Client: My target is a peptidase M15C domain-containing protein, possibly a single domain of it: MTETLGQKQRRFTRMIGLLIEYAYQNGYELTFGDAYRDPRVHGQVGEKKSYSSAGSLHKQRLAVDFNLFRDGRYLTQTEDHRLLGEYWESLGGAWGGRFNDGNHYSLEHDGRR

The starting antibody Fv is: VH: QVQLQQSGPRLVRPSQTLSLTCAISGDSKYNLLLPWSWIRQSPSRGLEWLGRTVLLDGGFNDYAVSVKSRITVNPDTSRNQFTLQLNSVTPEDTALYYCARLSPSRNGGISRTFAYWGQGTLVTVSS VL: QSALTQPASVSGSPGQSITISCTGTSSDIGSGTYLNWYQQHPDKAPKVLLYEISKRASGVSSRFSGSKSGNTASLTISGLQAEDQADYHCSSFTSSSTWVFGGGTKLTVL

Co-folded model of the target and the binder:
């Protein structure tokens, strides 16, 4: 029996908690970028109504963007996220660094990342 | 200096539960949130990853599809250890069992590799 | 389903080069960047040798090199030495966040 979307969303949220704690343990700080992208603004899954892609996992509460900092400096390169991205992947997540979107952390759903 | 020390019975009868413990010692605090895994090795199937947990209350677990219906990995944060329970064993579960942890990628180096291993426990399943 | 496929054994003489293959599916090897190699001496746990196909772990001799073509990865050991006699395992980290391993290859140095 496969995991329901709601179960996956709650599991995703727990993974975010682990990622945040891991980041701070390793001397990083974070702020949120986009998390949930409301379909009323961005279109339903499969539609494109705003800047979010039609199939964006942000629309399903299965993706989050993080802004990364160290020693007060904003780190903007995909490679800067590698430590956190690899940790995220070790928990079962999909890290956007594998497709040049290093601040993007998601849980694969229906083949989308 | 992270060390993984395994313990548990080496002979288990078919249909019973295989149970092993991995105790963690060392002073690397910021690797505690890394997943901790069980891996087994047999001559016929080589190395097999079985599952993992995170050392937090309640854990955070994933298991290999091949054993998912029979396996539980339990963290024990108060004792800095985690256990493997594999139910309904058969002779096919005879193997050398290891606990292991991934290598941290602090220097942008090694990823998705198991750098730290317990000493191994050969578990025989037979009547 | 299939684990990664390795030859059961290979042999070589000191000074020679040998190659150990690791074949899987396109999802295990073809597009993956997480293919790794471990060296395992008798009665010891596996040790990381190569990661991400061709990158050497710290302290690993440049005699060890890795490559990939299609769905086959290769570990090459040049200048074979007696200490290289060991078991060698390939592994891949899947999109489901699990590991698959090859069956292992026993290298004998004659």
């Amino acid at each position: 029996m496969t995991e329901t979307l709601g179960q996956k969303q709650r599991r995703f949220t727990r993974m975010i908690g682990l990622l945040i704690e891991y980041a701070y343990q390793n001397g990083y700080e974070l702020t949120f970028g986009d998390a949930y992208r409301d379909p009323r603004v961005h279109g339903q899954v499969g539609e494109k109504k705003s800047y979010s892609s039609a199939g964006s996992l942000h629309k399903q509460r299965l993706a989050v963007d993080f802004n990364l900092f160290r020693d007060g400096r904003y780190l903007t390169q995909t490679e800067d996220h590698r430590l956190l991205g690899e940790y995220w992947e070790s928990l079962g997540g999909a890290w956007g660094g594998r497709f040049n979107d290093g601040n993007h952390y998601s849980l694969e759903h229906d083949g989308r990342r | 200096q992270v060390q993984l020390q395994q313990s548990g019975p080496r002979l288990v009868r078919p249909s019973q539960t295989l149970s092993l413990t991995c105790a963690i010692s060392g002073d690397s605090k910021y690797n505690l949130l890394l997943p901790w895994s069980w891996i087994r090795q047999s001559p016929s199937r080589g190395l097999e990853w079985l599952g993992r947990t995170v050392l937090l209350d309640g854990g955070f677990n994933d298991y290999a599809v091949s054993v998912k219906s029979r396996i539980t990995v339990n963290p024990d944060t108060s004792r800095n250890q985690f256990t493997l329970q594999l139910n309904s064993v058969t002779p096919e579960d005879t193997a050398l069992y290891y606990c292991a942890r991934l290598s941290p990628s602090r220097n942008g180096g090694i990823s998705r590799t198991f750098a730290y291993w317990g000493q191994g426990t050969l578990v025989t399943v037979s009547s | 389903q299939s684990a990664l496929t390795q030859p059961a054994s290979v042999s070589g003489s000191p000074g020679q080069s040998i190659t150990i293959s690791c074949t899987g599916t396109s999802s295990d090897i073809g597009s993956g960047t997480y293919l790794n190699w471990y060296q395992q001496h008798p009665d010891k746990a596996p040790k990381v040798l190569l990661y991400e196909i061709s990158k050497r772990a710290s302290g690993v001799s440049s005699r060890f090199s890795g490559s990939k073509s299609g769905n086959t990865a290769s570990l090459t050991i040049s200048g074979l030495q007696a200490e290289d006699q060991a078991d060698y395992h390939c592994s891949s980290f899947t999109s489901s966040s699990t590991w698959v391993f090859g069956g292992g290859t026993k290298l004998t140095v004659l």

How does it sit?

Consultant: Every structure and binding outcome here is a prediction from a modeled complex, with nothing measured. Numbering is sequential along each chain. Antibody residues are labelled heavy or light, and the rest are the target's.

The Fv covers a mostly helical surface. Heavy Leu33 and Leu34 lie against target Tyr22 and Tyr87, and heavy Phe60 covers a patch around target Met15 and Leu18. Heavy Pro35 and Arg52 meet target Ser90, while heavy Arg112 and light Tyr34 face a charged patch of target Glu86, Glu89 and Arg98.

Client: Heavy Leu56, in CDR-H2, rests on target Leu18. What does L56R do?

Consultant: It is expected to enhance affinity, and this mutant becomes the incumbent, the design that further substitutions build on. Arginine keeps the Leu18 contact and adds a salt bridge to target Glu21, so a polar side chain probably suits this spot better.

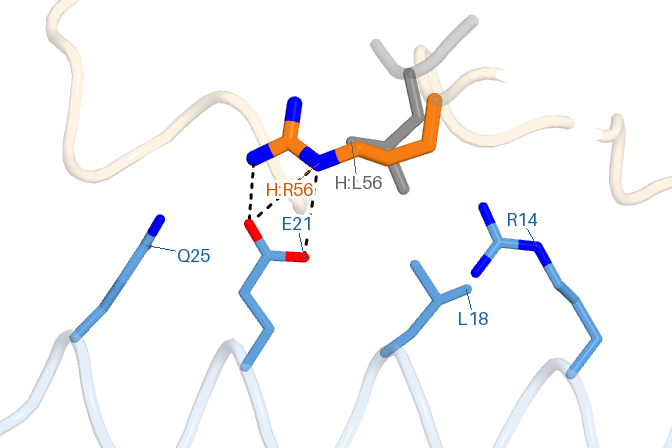
Heavy L56R, with the old side chain gray, the new one orange, and target Arg14, Leu18, Glu21 and Gln25 blue. Throughout, dashed lines are the polar contacts of just the one model drawn; a bond that most other predictions lack is treated as absent in the text.

Client: What about heavy P35T, heavy G59Y and light S97T together? The old residues meet target Ser90, Arg14 (faintly), and Gly92 and Gly93, respectively.

Consultant: The predicted effect is strongly negative. No reliable binding arrangement emerges, so contacts cannot explain the loss or pin it on one substitution.

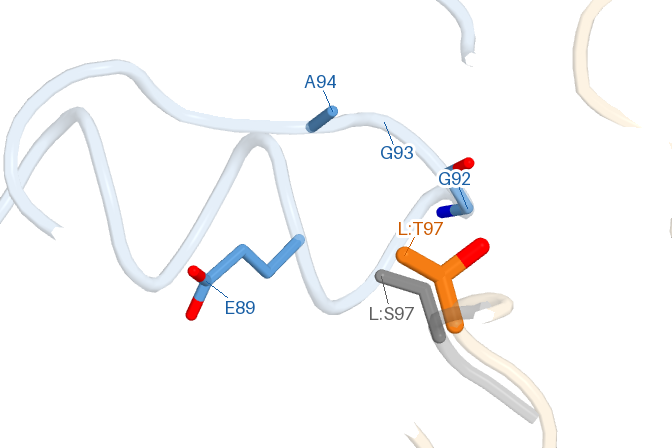
Light S97T, overlaid on the earlier pose, with target Glu89, Gly92, Gly93 and Ala94.

Client: And heavy P35Q alone, replacing the CDR-H1 proline against target Ser90?

Consultant: That is predicted to be damaging. Glutamine reaches target Ser90 and Leu91, but heavy Arg112 loses its salt bridge to target Glu86. Proline's compact, rigid ring may help keep the surrounding interface aligned.

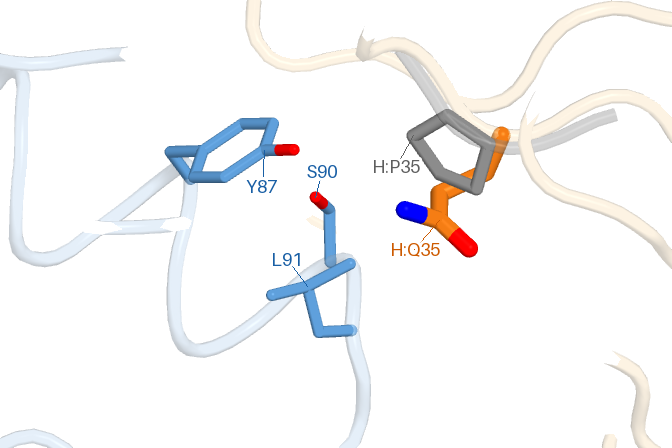
Heavy P35Q beside target Tyr87, Ser90 and Leu91.

Client: Heavy Gly59, in CDR-H2, only grazes target Arg14. How does G59K fare?

Consultant: It is predicted to be tolerated, with no gain, so the incumbent stays. Lysine lies against the like-charged Arg14, and a new salt bridge from heavy Asp57 to that arginine may offset the repulsion.

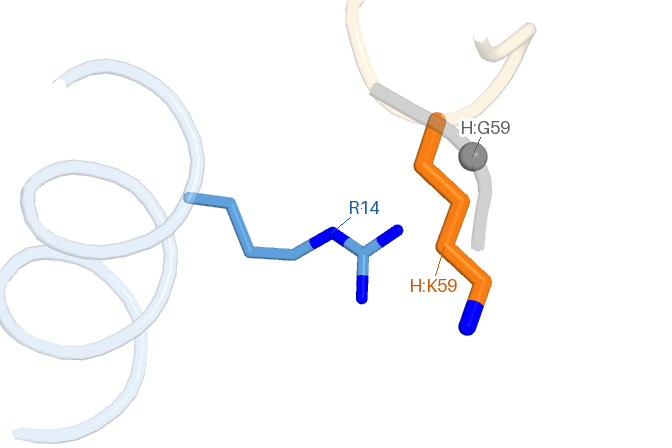
Heavy G59K beside target Arg14.

Client: Suppose heavy R56T removes the arginine that contacts target Leu18 and Glu21?

Consultant: Expected affinity hardly moves, and arginine is retained. Threonine only brushes target Arg14 and Leu18, while heavy Tyr30 regains contact with target Gln25. The Glu21 salt bridge thus seems dispensable, and polarity may matter more than charge.

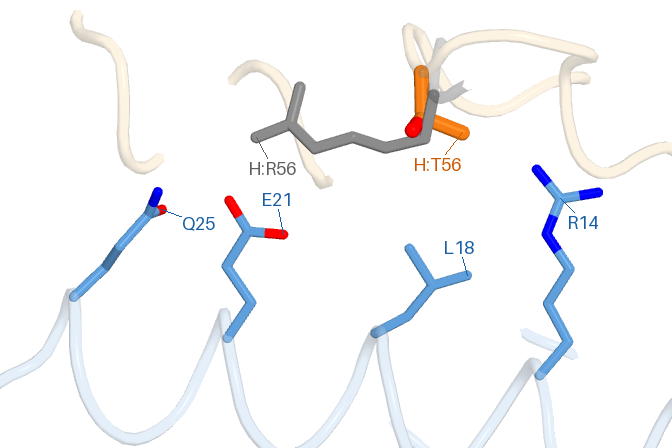
Heavy R56T among target Arg14, Leu18, Glu21 and Gln25.

Client: What if heavy G59E puts an acid in place of the glycine near target Arg14?

Consultant: The predicted effect is neutral, so glycine stays. Glutamate forms a salt bridge with Arg14, but the backbone of heavy Asp57 loses its hydrogen bond to that residue. Neither charge appears to offer a net benefit here.

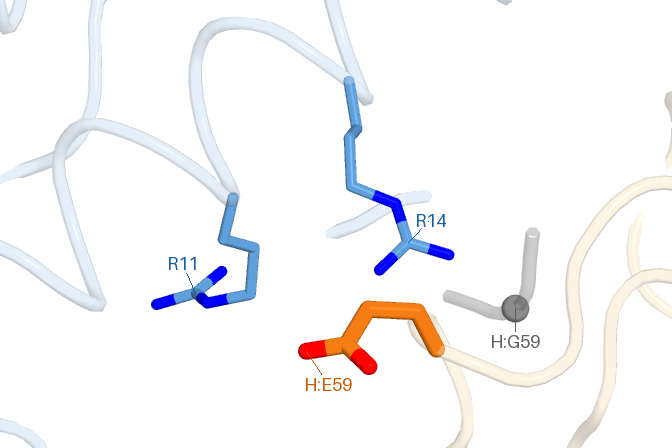
Heavy G59E with target Arg11 and Arg14.

Client: Heavy Arg52, in CDR-H2, hydrogen-bonds to the backbone of target Ser90 and leans on Ser90 and Leu91. What happens with R52K?

Consultant: It is expected to reduce affinity. Lysine scarcely reaches either residue, the hydrogen bond disappears and the pose shifts. With the charge unchanged, arginine's reach and hydrogen-bonding guanidinium group are probably what count.

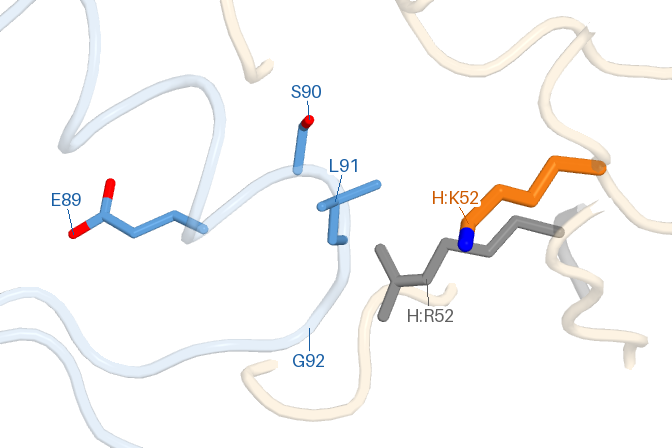
Heavy R52K near target Glu89, Ser90, Leu91 and Gly92.

Client: Heavy Arg112, in CDR-H3, forms salt bridges with target Glu86 and Glu89, close to target Arg98. What about R112M?

Consultant: This mutant is predicted to be advantageous and becomes the incumbent. Methionine settles against target Glu86 and Ser90, and heavy Ile110 gains a backbone hydrogen bond to Glu86. Close packing and relief from repulsion by Arg98 plausibly outweigh the lost salt bridges.

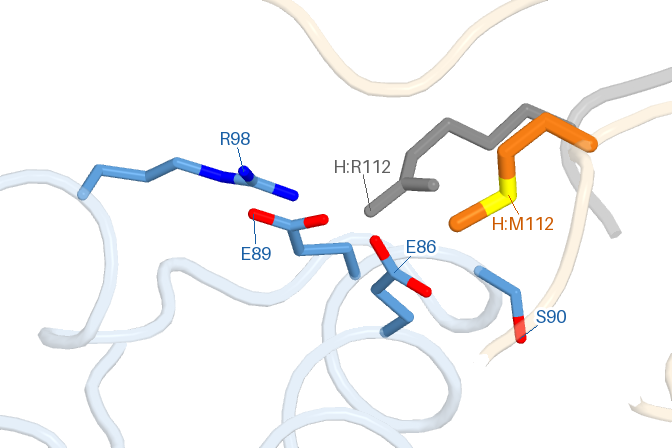
Heavy R112M with target Glu86, Glu89, Ser90 and Arg98.

Client: Light Ser31, in CDR-L1, has no lasting contact with the target. And S31G?

Consultant: It is predicted to be tolerated, but is not carried forward. Glycine makes no stable contact either. Light Glu52 and Lys55 both approach target Arg82, where their attraction and repulsion may cancel.

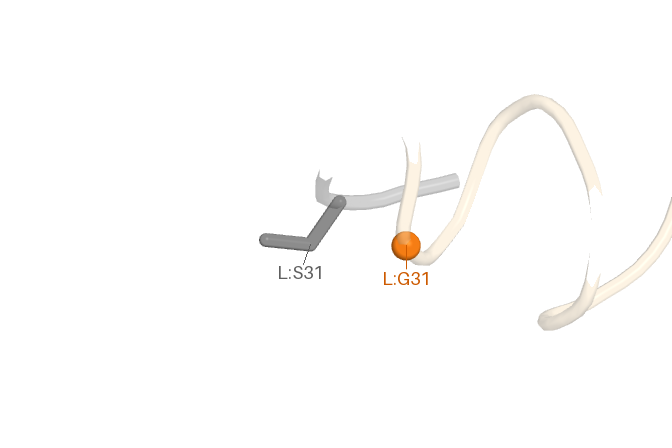
Light S31G, with no target residue near enough to draw.

Client: Take heavy L102T and G109S with light S97D. In CDR-H3, the leucine skims target Ser90, and the glycine skims target Leu83 and Glu86. The CDR-L3 serine touches target Gly92 and hydrogen-bonds to the Glu89 backbone.

Consultant: Together they are expected to reduce affinity. Neither new heavy residue holds a contact, and light Asp97 keeps Gly92 but loses the hydrogen bond. An acid near Glu89 may be unwelcome, though the individual effects cannot be separated.

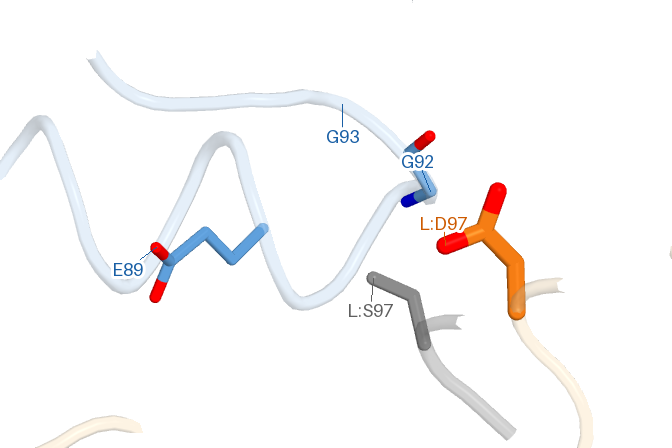
Light S97D beside target Glu89, Gly92 and Gly93.

Client: How does light S97T do alone, replacing that same serine?

Consultant: Predicted affinity is about level, and serine stays. Threonine rests against target Glu89 and Gly92, perhaps making up for lost hydrogen bonds. This hints that heavy P35T or G59Y hurt the earlier combination, although the background differed.

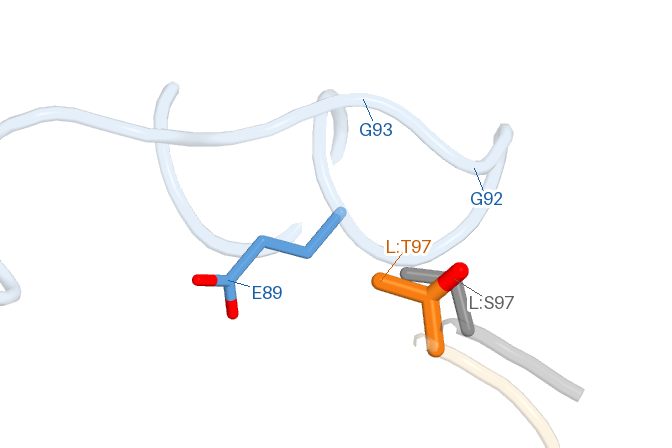
Light S97T beside target Glu89, Gly92 and Gly93.

Client: What of heavy L33G, P35G and L102F? Heavy Leu33 contacts target Glu21, Tyr22, Gln25 and Tyr87, and the other two sit by target Ser90.

Consultant: The combination is predicted to be severely damaging, and it yields no trustworthy pose. The glycines may strip packing from CDR-H1 and loosen it, but crowding by phenylalanine could also contribute.

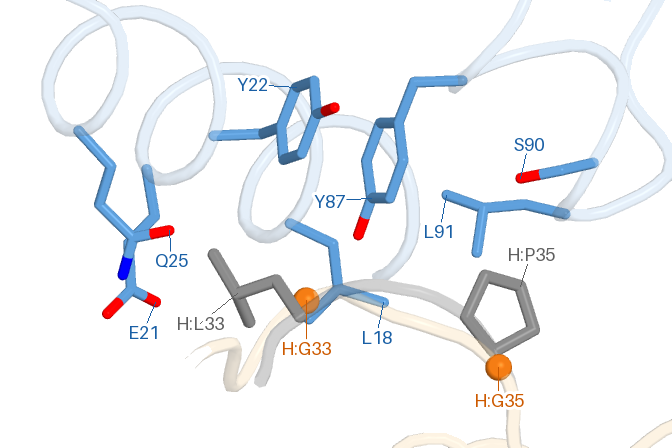
Heavy L33G and P35G amid target residues including Tyr22, Tyr87 and Ser90.

Client: Consider heavy L32S, F60I and P104V. The CDR-H2 phenylalanine covers target Arg11, Met15, Leu18 and Leu91, while the CDR-H1 leucine and CDR-H3 proline lack stable contacts.

Consultant: The predicted effect is positive, making this the incumbent. Heavy Ile60 fits against target Arg14, Met15 and Leu18, heavy Ser32 grazes Leu18, and heavy Val104 grazes target Tyr22. Heavy Tyr30 and Gly108 also engage Tyr22. The loops may sit better around that ring, but no single substitution can take the credit.

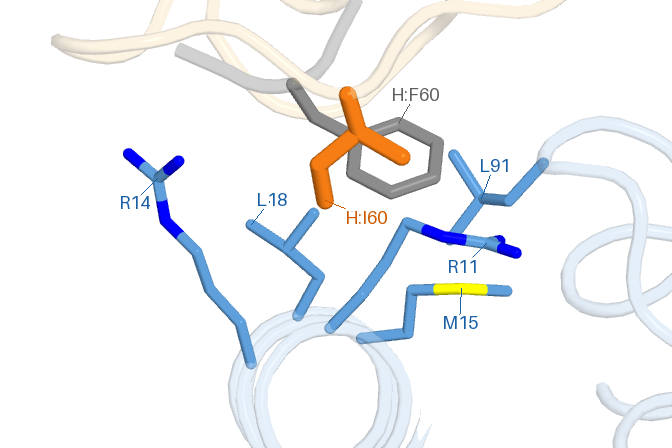
Heavy F60I with target Arg11, Arg14, Met15, Leu18 and Leu91.

Client: Heavy Lys29, in CDR-H1, just reaches target Gln25 and Asn26. What does K29V do?

Consultant: Little change in affinity is expected, so the incumbent stands. Valine has no persistent contact, suggesting that this position is peripheral.

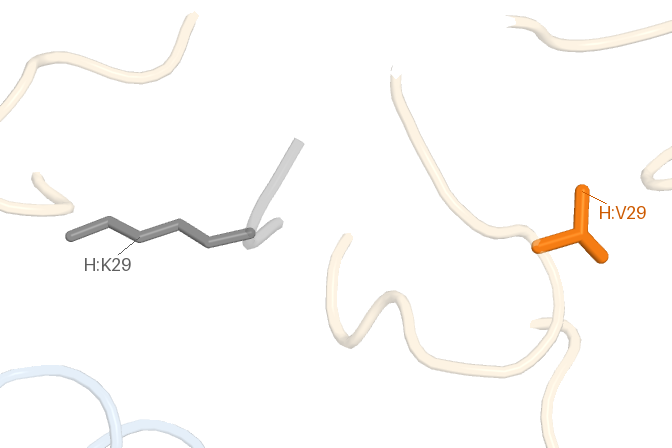
Heavy K29V, with the old binder overlaid on the new pose and no target residue in drawing range.

Client: And light G32L, where the CDR-L1 glycine brushes target Arg98?

Consultant: It is predicted to be tolerated, without displacing the incumbent. Leucine finds no regular partner on the target, so its extra bulk probably goes unused.

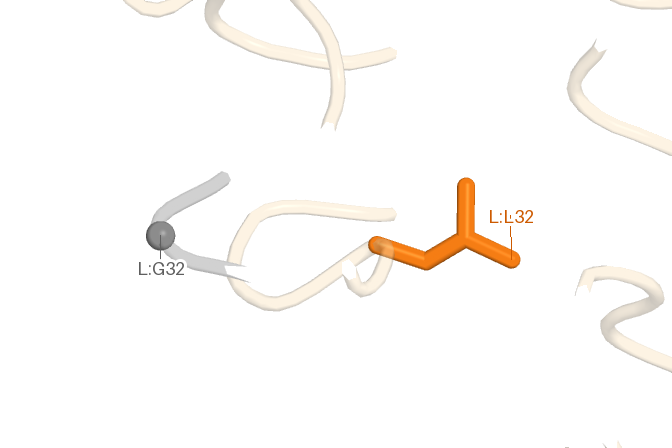
Light G32L, with the old binder overlaid on the new pose and no target residue close enough to show.

Client: How about heavy L33H and L34I with light Y34F? The leucines lie around target Glu21, Tyr22 and Tyr87, and the CDR-L1 tyrosine hydrogen-bonds to target Glu86, Glu89 and Arg98.

Consultant: This mutant is expected to reduce affinity sharply. The pose shifts, and although heavy His33 preserves its contacts, heavy Ile34 hardly reaches Tyr22. Light Phe34 still packs but has no hydroxyl for hydrogen bonding. Either loss could matter, and neither is isolated.

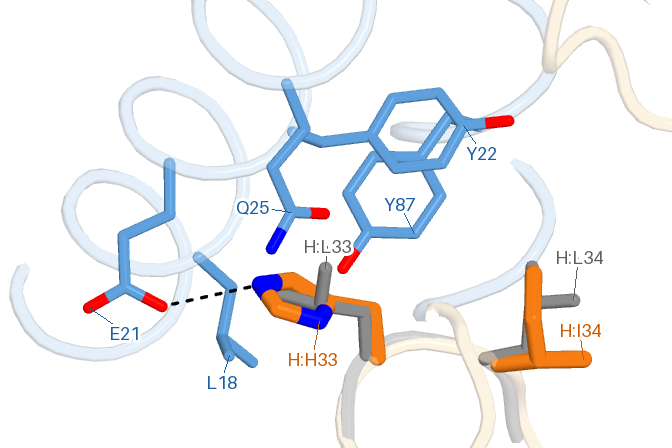
Heavy L33H and L34I with target Leu18, Glu21, Tyr22, Gln25 and Tyr87.

Client: Heavy Gly58, in CDR-H2, lightly touches target Arg14. What about G58S?

Consultant: The predicted effect is neutral, and glycine remains. Serine holds no contact. Heavy Asp57 gains a salt bridge to Arg14, possibly balancing the loop's lost backbone hydrogen bonds to it.

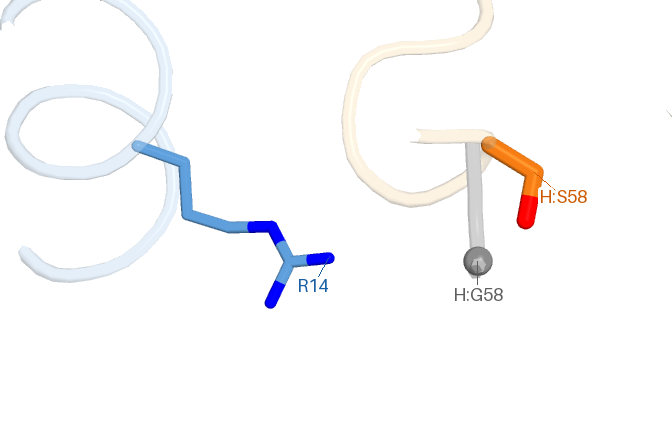
Heavy G58S near target Arg14.

Client: Which design comes out best, and what does this target want?

Consultant: The best carries heavy L32S, L56R, F60I, P104V and R112M. Its interface is confidently modeled, and it is predicted to bind far better than the start: VH: QVQLQQSGPRLVRPSQTLSLTCAISGDSKYNSLLPWSWIRQSPSRGLEWLGRTVLRDGGINDYAVSVKSRITVNPDTSRNQFTLQLNSVTPEDTALYYCARLSVSRNGGISMTFAYWGQGTLVTVSS VL: QSALTQPASVSGSPGQSITISCTGTSSDIGSGTYLNWYQQHPDKAPKVLLYEISKRASGVSSRFSGSKSGNTASLTISGLQAEDQADYHCSSFTSSSTWVFGGGTKLTVL

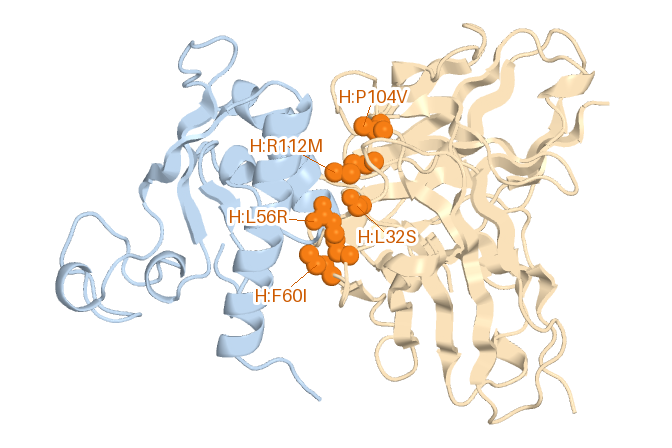
The whole final complex, with the target pale blue, the binder pale orange and side chains that differ from the start as orange spheres.

Consultant: The predictions favor keeping heavy Leu33 and Leu34 against target Tyr22 and Tyr87, and the hydroxyl of light Tyr34 among target Glu86, Glu89 and Arg98, though that evidence comes from combined substitutions. Single substitutions support rigid heavy Pro35 and long, hydrogen-bonding heavy Arg52 at target Ser90.

They also favor uncharged methionine at heavy 112 and a polar arginine or threonine at heavy 56. A hydrophobic residue at heavy 60 fits over target Met15 and Leu18, and a small hydroxyl-bearing one suits light 97. They argue against shortening heavy Arg52, replacing heavy Pro35 or stripping the CDR-H1 packing, and they show no gain from added charge at heavy 59.